Biochemist: The target is a Propionibacteriaceae protein annotated as polyketide cyclase / dehydrase and lipid transport.

Target sequence: MYRLSVDVWSPASPEQIWDVLLDWRGQHRWIPFTSVEVVEGTGYDVGDRVLAVSRPGPGRRQRGLVDRMRLTRVIPGHLLEVEHLGPQFRGRGEFKLVVAEGPSCTGTTIRCTEDVTGPLLVVRAAALAGPVVRPLLARSLRTLSEVALRSSTPGAAGRAS

Starting nanobody, numbered sequentially along the chain: QVQLVESGGGLVQAGGSLRLSCAASGRTSGIGIMGWFRQAPGKEREIVGAIKGFAGTTYYADSVRGRVTISRDYAQNTVYLQMNSLKPEDTAVYYCAALGYGSGFDFDDLGDANYWGQGTQVTVSS

Here is the predicted structure of the unmutated complex.
Amino acid sequence: MYRLSVDVWSPASPEQIWDVLLDWRGQHRWIPFTSVEVVEGTGYDVGDRVLAVSRPGPGRRQRGLVDRMRLTRVIPGHLLEVEHLGPQFRGRGEFKLVVAEGPSCTGTTIRCTEDVTGPLLVVRAAALAGPVVRPLLARSLRTLSEVALRSSTPGAAGRAS
Amino acid sequence: QVQLVESGGGLVQAGGSLRLSCAASGRTSGIGIMGWFRQAPGKEREIVGAIKGFAGTTYYADSVRGRVTISRDYAQNTVYLQMNSLKPEDTAVYYCAALGYGSGFDFDDLGDANYWGQGTQVTVSS
């Protein structure tokens, strides 16, 4: 098993971050080149299935990286855990939200943990990719924070009070 | 799988107040947005306002802004619409709608909601 874990602090509340995280169809706002759909259930219950397809290459070729997920734990505002069912990526993913003091206010630490499982060669390849993947994931989590803040401001939600 | 029941409609004088309730039952854990639409005779159904997510972000249509407040009892899966300073133009059937997380999370998506109530009549006399 290879474990990658990234922490990013956000001035947004756990509730604000949670709403962006569970907005599956809106995940493209913080994960570029990726579309996500709920393929079984509501996307909020344990056992529900979610499909993500990423096409990050030049020209956006029609074949993409497919990640089939099943929700394994859902604790609103605190914990989202998924099982990655393949075909290329198998293992466990987790987002954990913890109230934390930051430079200017009380906010939230966003912890993303990915456990890669499978044949030894696959696990070693994941470990070698880790130094490149880690900063990309950190940037995505910072964008998640920005989306959460933007979605909550009264002026940004001209459709809300 | 989800049923919505509105209550609180009735007859009220102009300038008066009324509080509508929408109780959700069934498999409610996946509801992401709940809100209110209204339809006056001969007019198209229009959004009044909505509340979404765990954070409880709200939206209000311009025609009612400042006169209505949406609130929620998250534990009881119930959404309330408090209407003040009512006008004869507010006379309509008011519908509750609910949209699951997997179907969309923008307030604009609520018009295509999975679940709708039967409606409750609000009549504002001049």

Structural biologist: Every structure and outcome here comes from computation, not measurement.

Biochemist: The first trial changes the binder's threonine 58 to phenylalanine and tyrosine 59 to leucine. How does it compare with the start?

Structural biologist: It is predicted to bind far worse. In CDR2, Thr58 grazes the target's Ala160, while Tyr59 rests against Gly158 and Ala160. The variant has no reliable placement, and neither mutation can be blamed individually. The start remains our template, the best design so far.

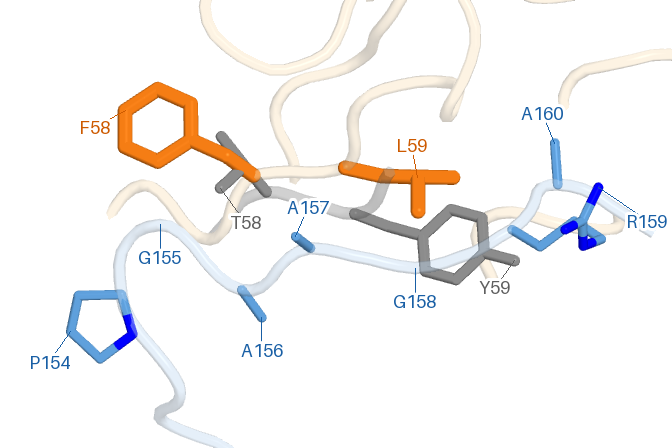
Tyrosine 59 to leucine and threonine 58 to phenylalanine near target Gly158 and Ala160, with old side chains gray, new ones orange and target residues blue. Only one of the repeated predictions is pictured each time, with dashes for its possible hydrogen bonds; the description keeps to bonds found in a majority of the models.

Biochemist: Would glycine 53 to glutamate be preferred over the template?

Structural biologist: No, predicted binding is far weaker. This CDR2 glycine just brushes the target's Asp19, and the variant cannot be placed with confidence. Glutamate may crowd the spot and repel that aspartate.

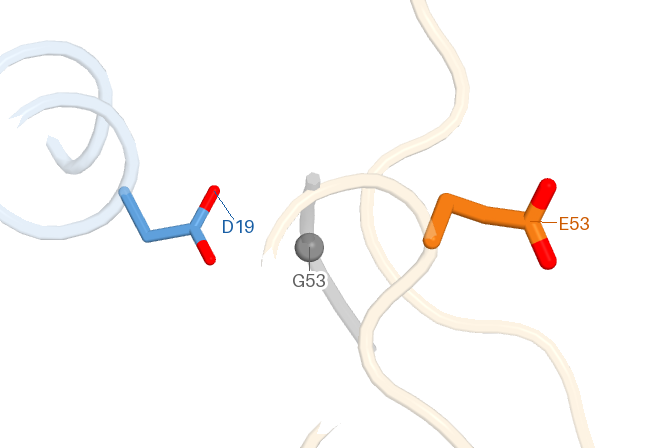
Glycine 53 to glutamate, overlaid on the earlier pose beside target Asp19.

Biochemist: Phenylalanine 54 to leucine with aspartate 108 to glycine: better, worse or a tie?

Structural biologist: Far better, by prediction, so both enter the template. In CDR2, Leu54 keeps phenylalanine's contacts with the target's Glu15, Trp18 and Pro76 and its backbone hydrogen bond to Asp19, giving up Gly77. In CDR3, position 108 loses a faint contact with target Arg159. Leucine may fit more comfortably between helix and loop, but either mutation could be responsible.

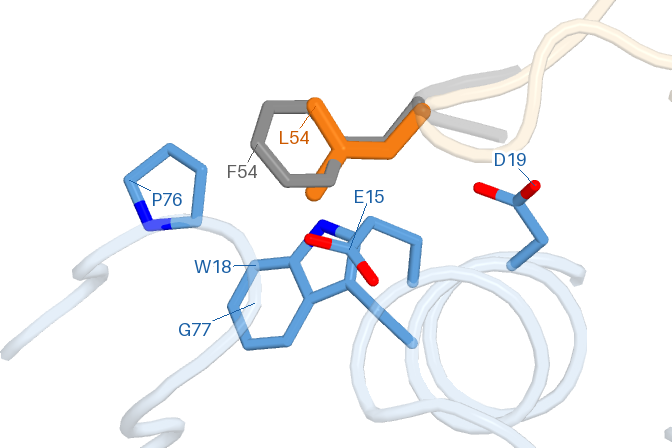
Phenylalanine 54 to leucine among target Glu15, Trp18, Asp19, Pro76 and Gly77.

Biochemist: What does glycine 30 to leucine do to affinity?

Structural biologist: Predicted affinity drops sharply. This CDR1 glycine skims the target's Thr42 and Tyr44, whereas leucine presses against Thr42 alone. Firmer contact is not necessarily useful, and the loop may need glycine's small size or flexibility.

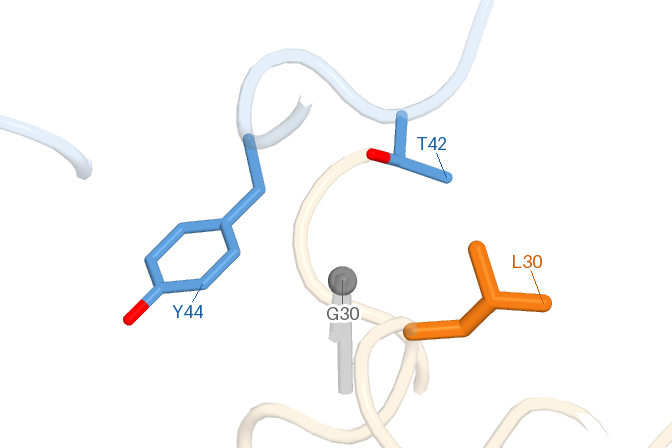
Glycine 30 to leucine beside target Thr42 and Tyr44.

Biochemist: Is glycine 102 to tyrosine harmful or helpful?

Structural biologist: Very harmful, the prediction says. Gly102 in CDR3 makes a backbone-to-backbone hydrogen bond with the target's Thr42. Tyrosine lies against target Glu37 and Val38 instead, and the binder's Phe105 loses target Asp23. Having no side chain probably lets the two backbones approach closely.

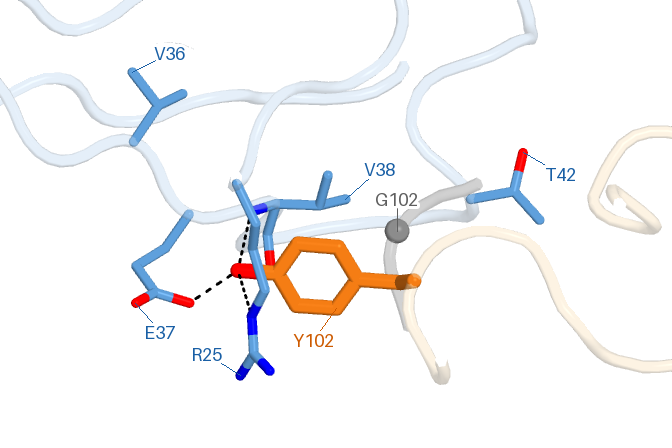
Glycine 102 to tyrosine near target Glu37, Val38 and Thr42.

Biochemist: How does phenylalanine 105 to tyrosine measure up to the template?

Structural biologist: Its predicted affinity falls far short. This CDR3 ring lies against the target's Asp19 and Asp23, and tyrosine keeps only Asp23. The added hydroxyl may stop the ring from seating against both.

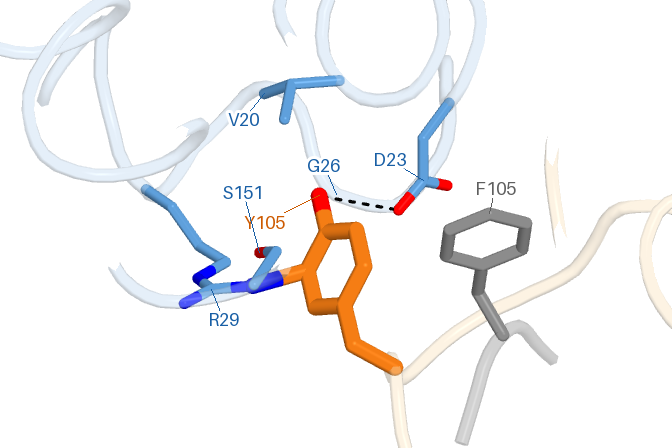
Phenylalanine 105 to tyrosine near target Val20 and Asp23, with the old binder overlaid on the new pose.

Biochemist: After glycine 53 to alanine and phenylalanine 107 to asparagine, how does binding compare?

Structural biologist: It is modelled as far worse. Position 53 loses its slight contact with target Asp19, and CDR3 position 107 has no steady partner before or after. The binder shifts: its Lys52 gains a salt bridge to Asp19, Ser29 meets target Pro76, and Tyr101 hydrogen-bonds to target Trp18. However, its Leu54 and Ala55 lose their backbone bonds to Asp19, and Ala55 leaves target Gln16. The new contacts apparently cannot compensate.

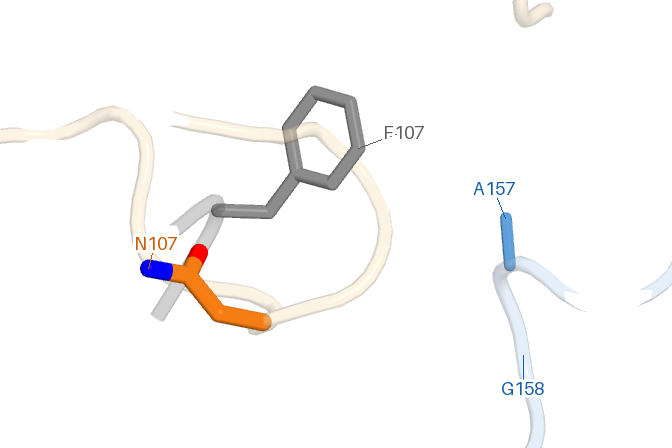
Phenylalanine 107 to asparagine near target Ala157 and Gly158.

Biochemist: Would glycine 30 to valine with tyrosine 101 to isoleucine be the better choice?

Structural biologist: No, the predictions strongly favor the template. Valine leans on target Thr42, as leucine does. In CDR3, Tyr101 spans the target's Leu22 and Tyr44, but isoleucine reaches only Tyr44, and the neighboring Gly102 loses its bond to Thr42. The longer aromatic side chain may matter, though this pair doesn't isolate it.

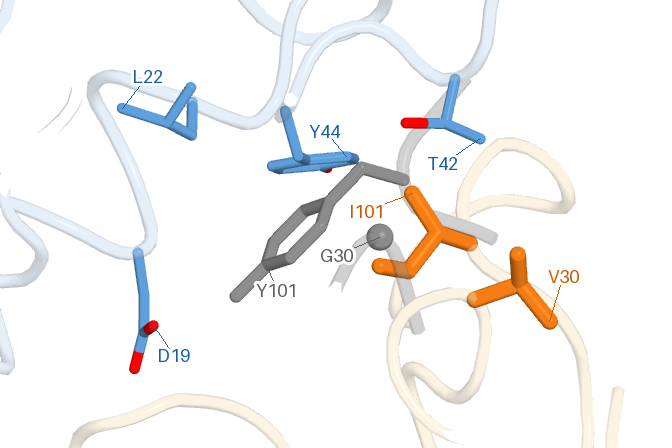
Tyrosine 101 to isoleucine and glycine 30 to valine near target Leu22, Thr42 and Tyr44.

Biochemist: How would you label glycine 53 to asparagine with glycine 102 to methionine?

Structural biologist: Far worse in predicted binding, with no trustworthy pose. Both glycines sit close to the target, at Asp19 and Thr42 respectively, so either new side chain could get in the way.

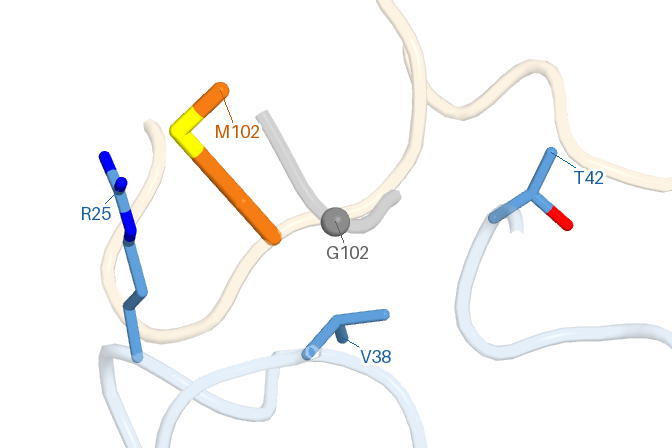
Glycine 102 to methionine, overlaid on the earlier pose near target Arg25, Val38 and Thr42.

Biochemist: What is the effect of phenylalanine 107 to leucine?

Structural biologist: Computed affinity decreases greatly. Unlike phenylalanine, leucine settles against the target's Ala157 and Gly158. The binder's Tyr101 also gains a hydrogen bond to target Asp19, and Ser103 rests on target Arg25. Yet three CDR3 contacts with the target disappear: Tyr101 with Leu22, Gly102 with Thr42, and Phe105 with Asp23. Phe107 may support the loop's shape.

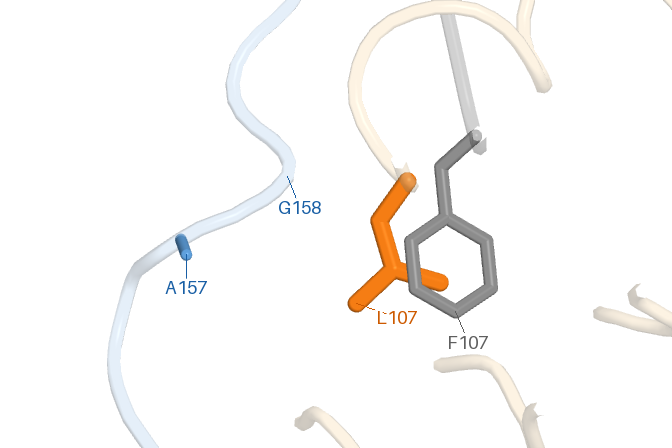
Phenylalanine 107 to leucine beside target Ala157 and Gly158.

Biochemist: Does phenylalanine 107 to asparagine, on its own, help or harm?

Structural biologist: It is predicted to do great harm. Asparagine only grazes target Gly158, and the binder's Asp62 gains a salt bridge to target Arg159, but the same CDR3 contacts vanish. That two such different replacements share these losses suggests a structural role for the ring.

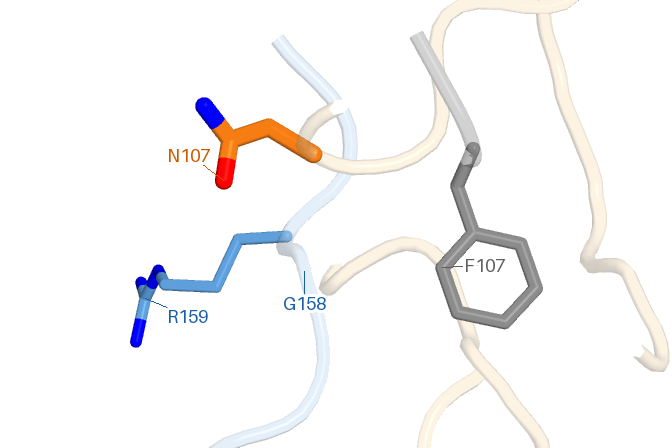
Phenylalanine 107 to asparagine near target Gly158 and Arg159, with the old binder overlaid on the new pose.

Biochemist: Where does asparagine 114 to aspartate stand against the template?

Structural biologist: It outperforms it in the prediction and is carried forward. Neither residue at this CDR3 position touches the target steadily. The binder's Asp106 now sits near the target's Asp23, a normally unfavorable pairing of like charges, so the contacts don't explain the gain.

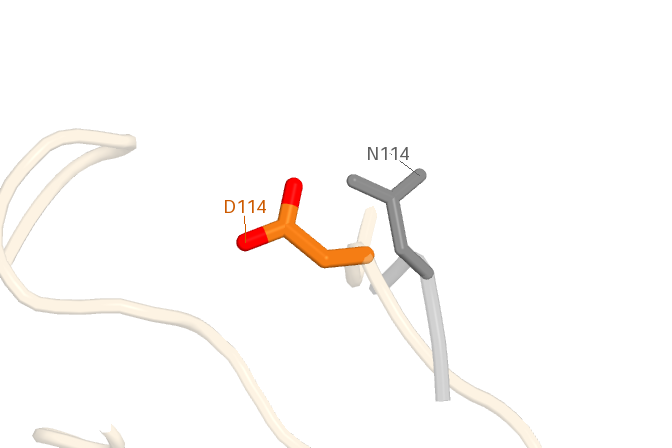
Asparagine 114 to aspartate, with no target residue close enough to be drawn.

Biochemist: Following alanine 55 to glycine, how well does the nanobody bind?

Structural biologist: Far worse, as modelled. The CDR2 backbone still bonds to target Asp19, but without the methyl group, packing against Glu15 and Gln16 on the target's helix is gone. Glycine may also loosen the loop.

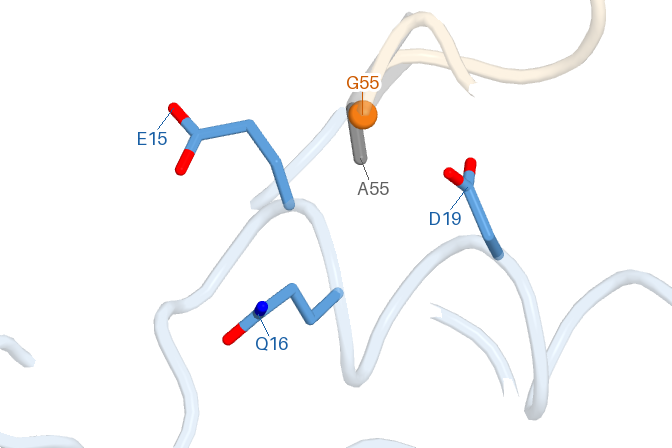
Alanine 55 to glycine beside target Glu15, Gln16 and Asp19.

Biochemist: Would you take serine 29 to threonine with glycine 53 to proline over the template?

Structural biologist: No, the template is expected to bind far better. In CDR1, Ser29 hydrogen-bonds to the target's Asp45, while threonine merely brushes Tyr44 and Asp45. Pro53 has no steady contact. The binder moves, and its Tyr101 now packs against and hydrogen-bonds to target Asp19, but the backbone bonds from Leu54, Ala55 and Gly102 all break. Proline might distort CDR2, though threonine could share the blame.

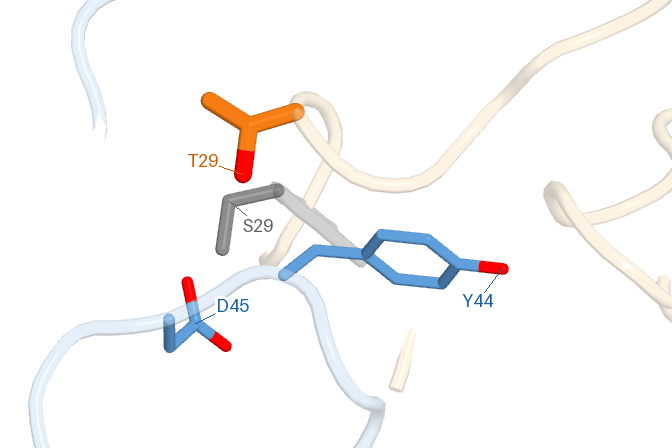
Serine 29 to threonine beside target Tyr44 and Asp45.

Biochemist: Is glycine 100 to histidine better, worse or level?

Structural biologist: Better, by prediction, and it joins the template. This CDR3 glycine has no lasting contact with the target, whereas histidine rests against Thr42 and the pose shifts. The ring plausibly fills free space beside that target loop.

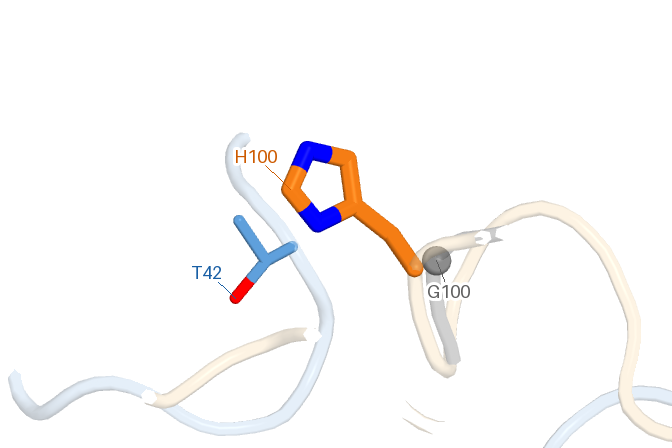
Glycine 100 to histidine against target Thr42.

Biochemist: How does phenylalanine 105 to valine affect affinity?

Structural biologist: Predicted affinity falls steeply. Like tyrosine, valine keeps target Asp23 but loses Asp19. With both a larger and a smaller replacement faring badly, phenylalanine's particular shape seems to matter.

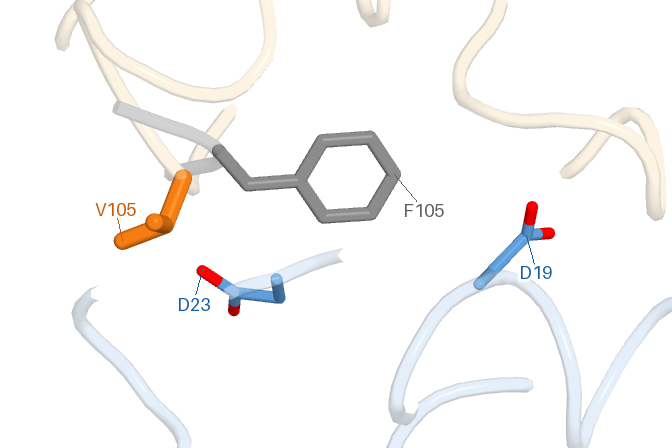
Phenylalanine 105 to valine near target Asp19 and Asp23.

Biochemist: Is glycine 30 to valine with aspartate 106 to threonine helpful or harmful?

Structural biologist: Harmful, according to the prediction. Threonine removes the like-charge pairing with target Asp23, and valine turns light contacts with target Thr42 and Tyr44 into packing. But the binder shifts, and its Ser29 loses the hydrogen bond to target Asp45. Bulk at position 30 may again be the trouble, though the mutations aren't separated here.

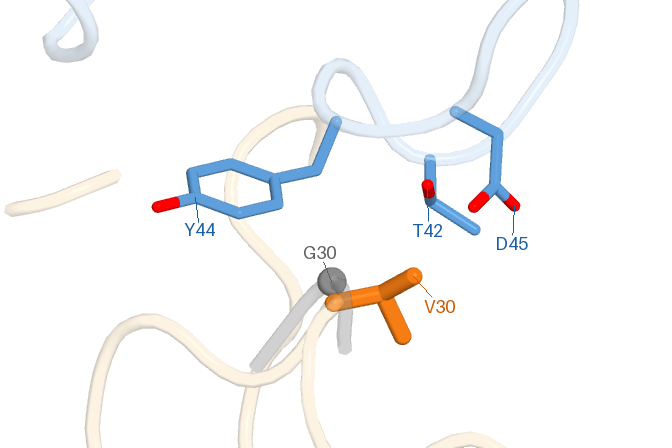
Glycine 30 to valine near target Thr42, Tyr44 and Asp45.

Biochemist: Which design is best overall?

Structural biologist: The one combining phenylalanine 54 to leucine, aspartate 108 to glycine, asparagine 114 to aspartate and glycine 100 to histidine. It is predicted to bind far better than the start, with a confidently modelled interface.

Its sequence: QVQLVESGGGLVQAGGSLRLSCAASGRTSGIGIMGWFRQAPGKEREIVGAIKGLAGTTYYADSVRGRVTISRDYAQNTVYLQMNSLKPEDTAVYYCAALHYGSGFDFGDLGDADYWGQGTQVTVSS

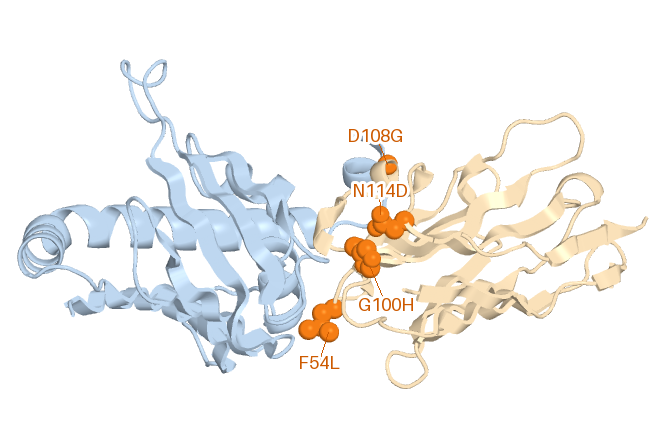
The final complex, with the target pale blue, the binder pale orange and side chains that differ from the start as orange spheres.

Biochemist: So what does this target want from a binder?

Structural biologist: The predictions favor a close fit to two neighboring surfaces. Against the target's helix from Glu15 to Leu22, they favor nonpolar leucine at binder position 54 and a small alanine at 55, both bonding to Asp19 through their backbones. Phenylalanine at 105 spans the target's Asp19 and Asp23.

Against the target's loop from Thr42 to Asp45, they favor a serine hydroxyl at 29, a histidine ring at 100 and glycine at 102 for the backbone bond. Tyrosine at 101 bridges the two surfaces. Off to the side, the binder's Tyr59 rests on target Arg159, and phenylalanine at 107 and aspartate at 114 are preferred despite lacking steady contacts.

The predictions argue against adding side chains at the binder's glycines 30, 53 and 102, trimming Ala55, or replacing Phe105 or Phe107. They also caution against new contacts that come at the cost of the backbone bonds to the target's Asp19 and Thr42.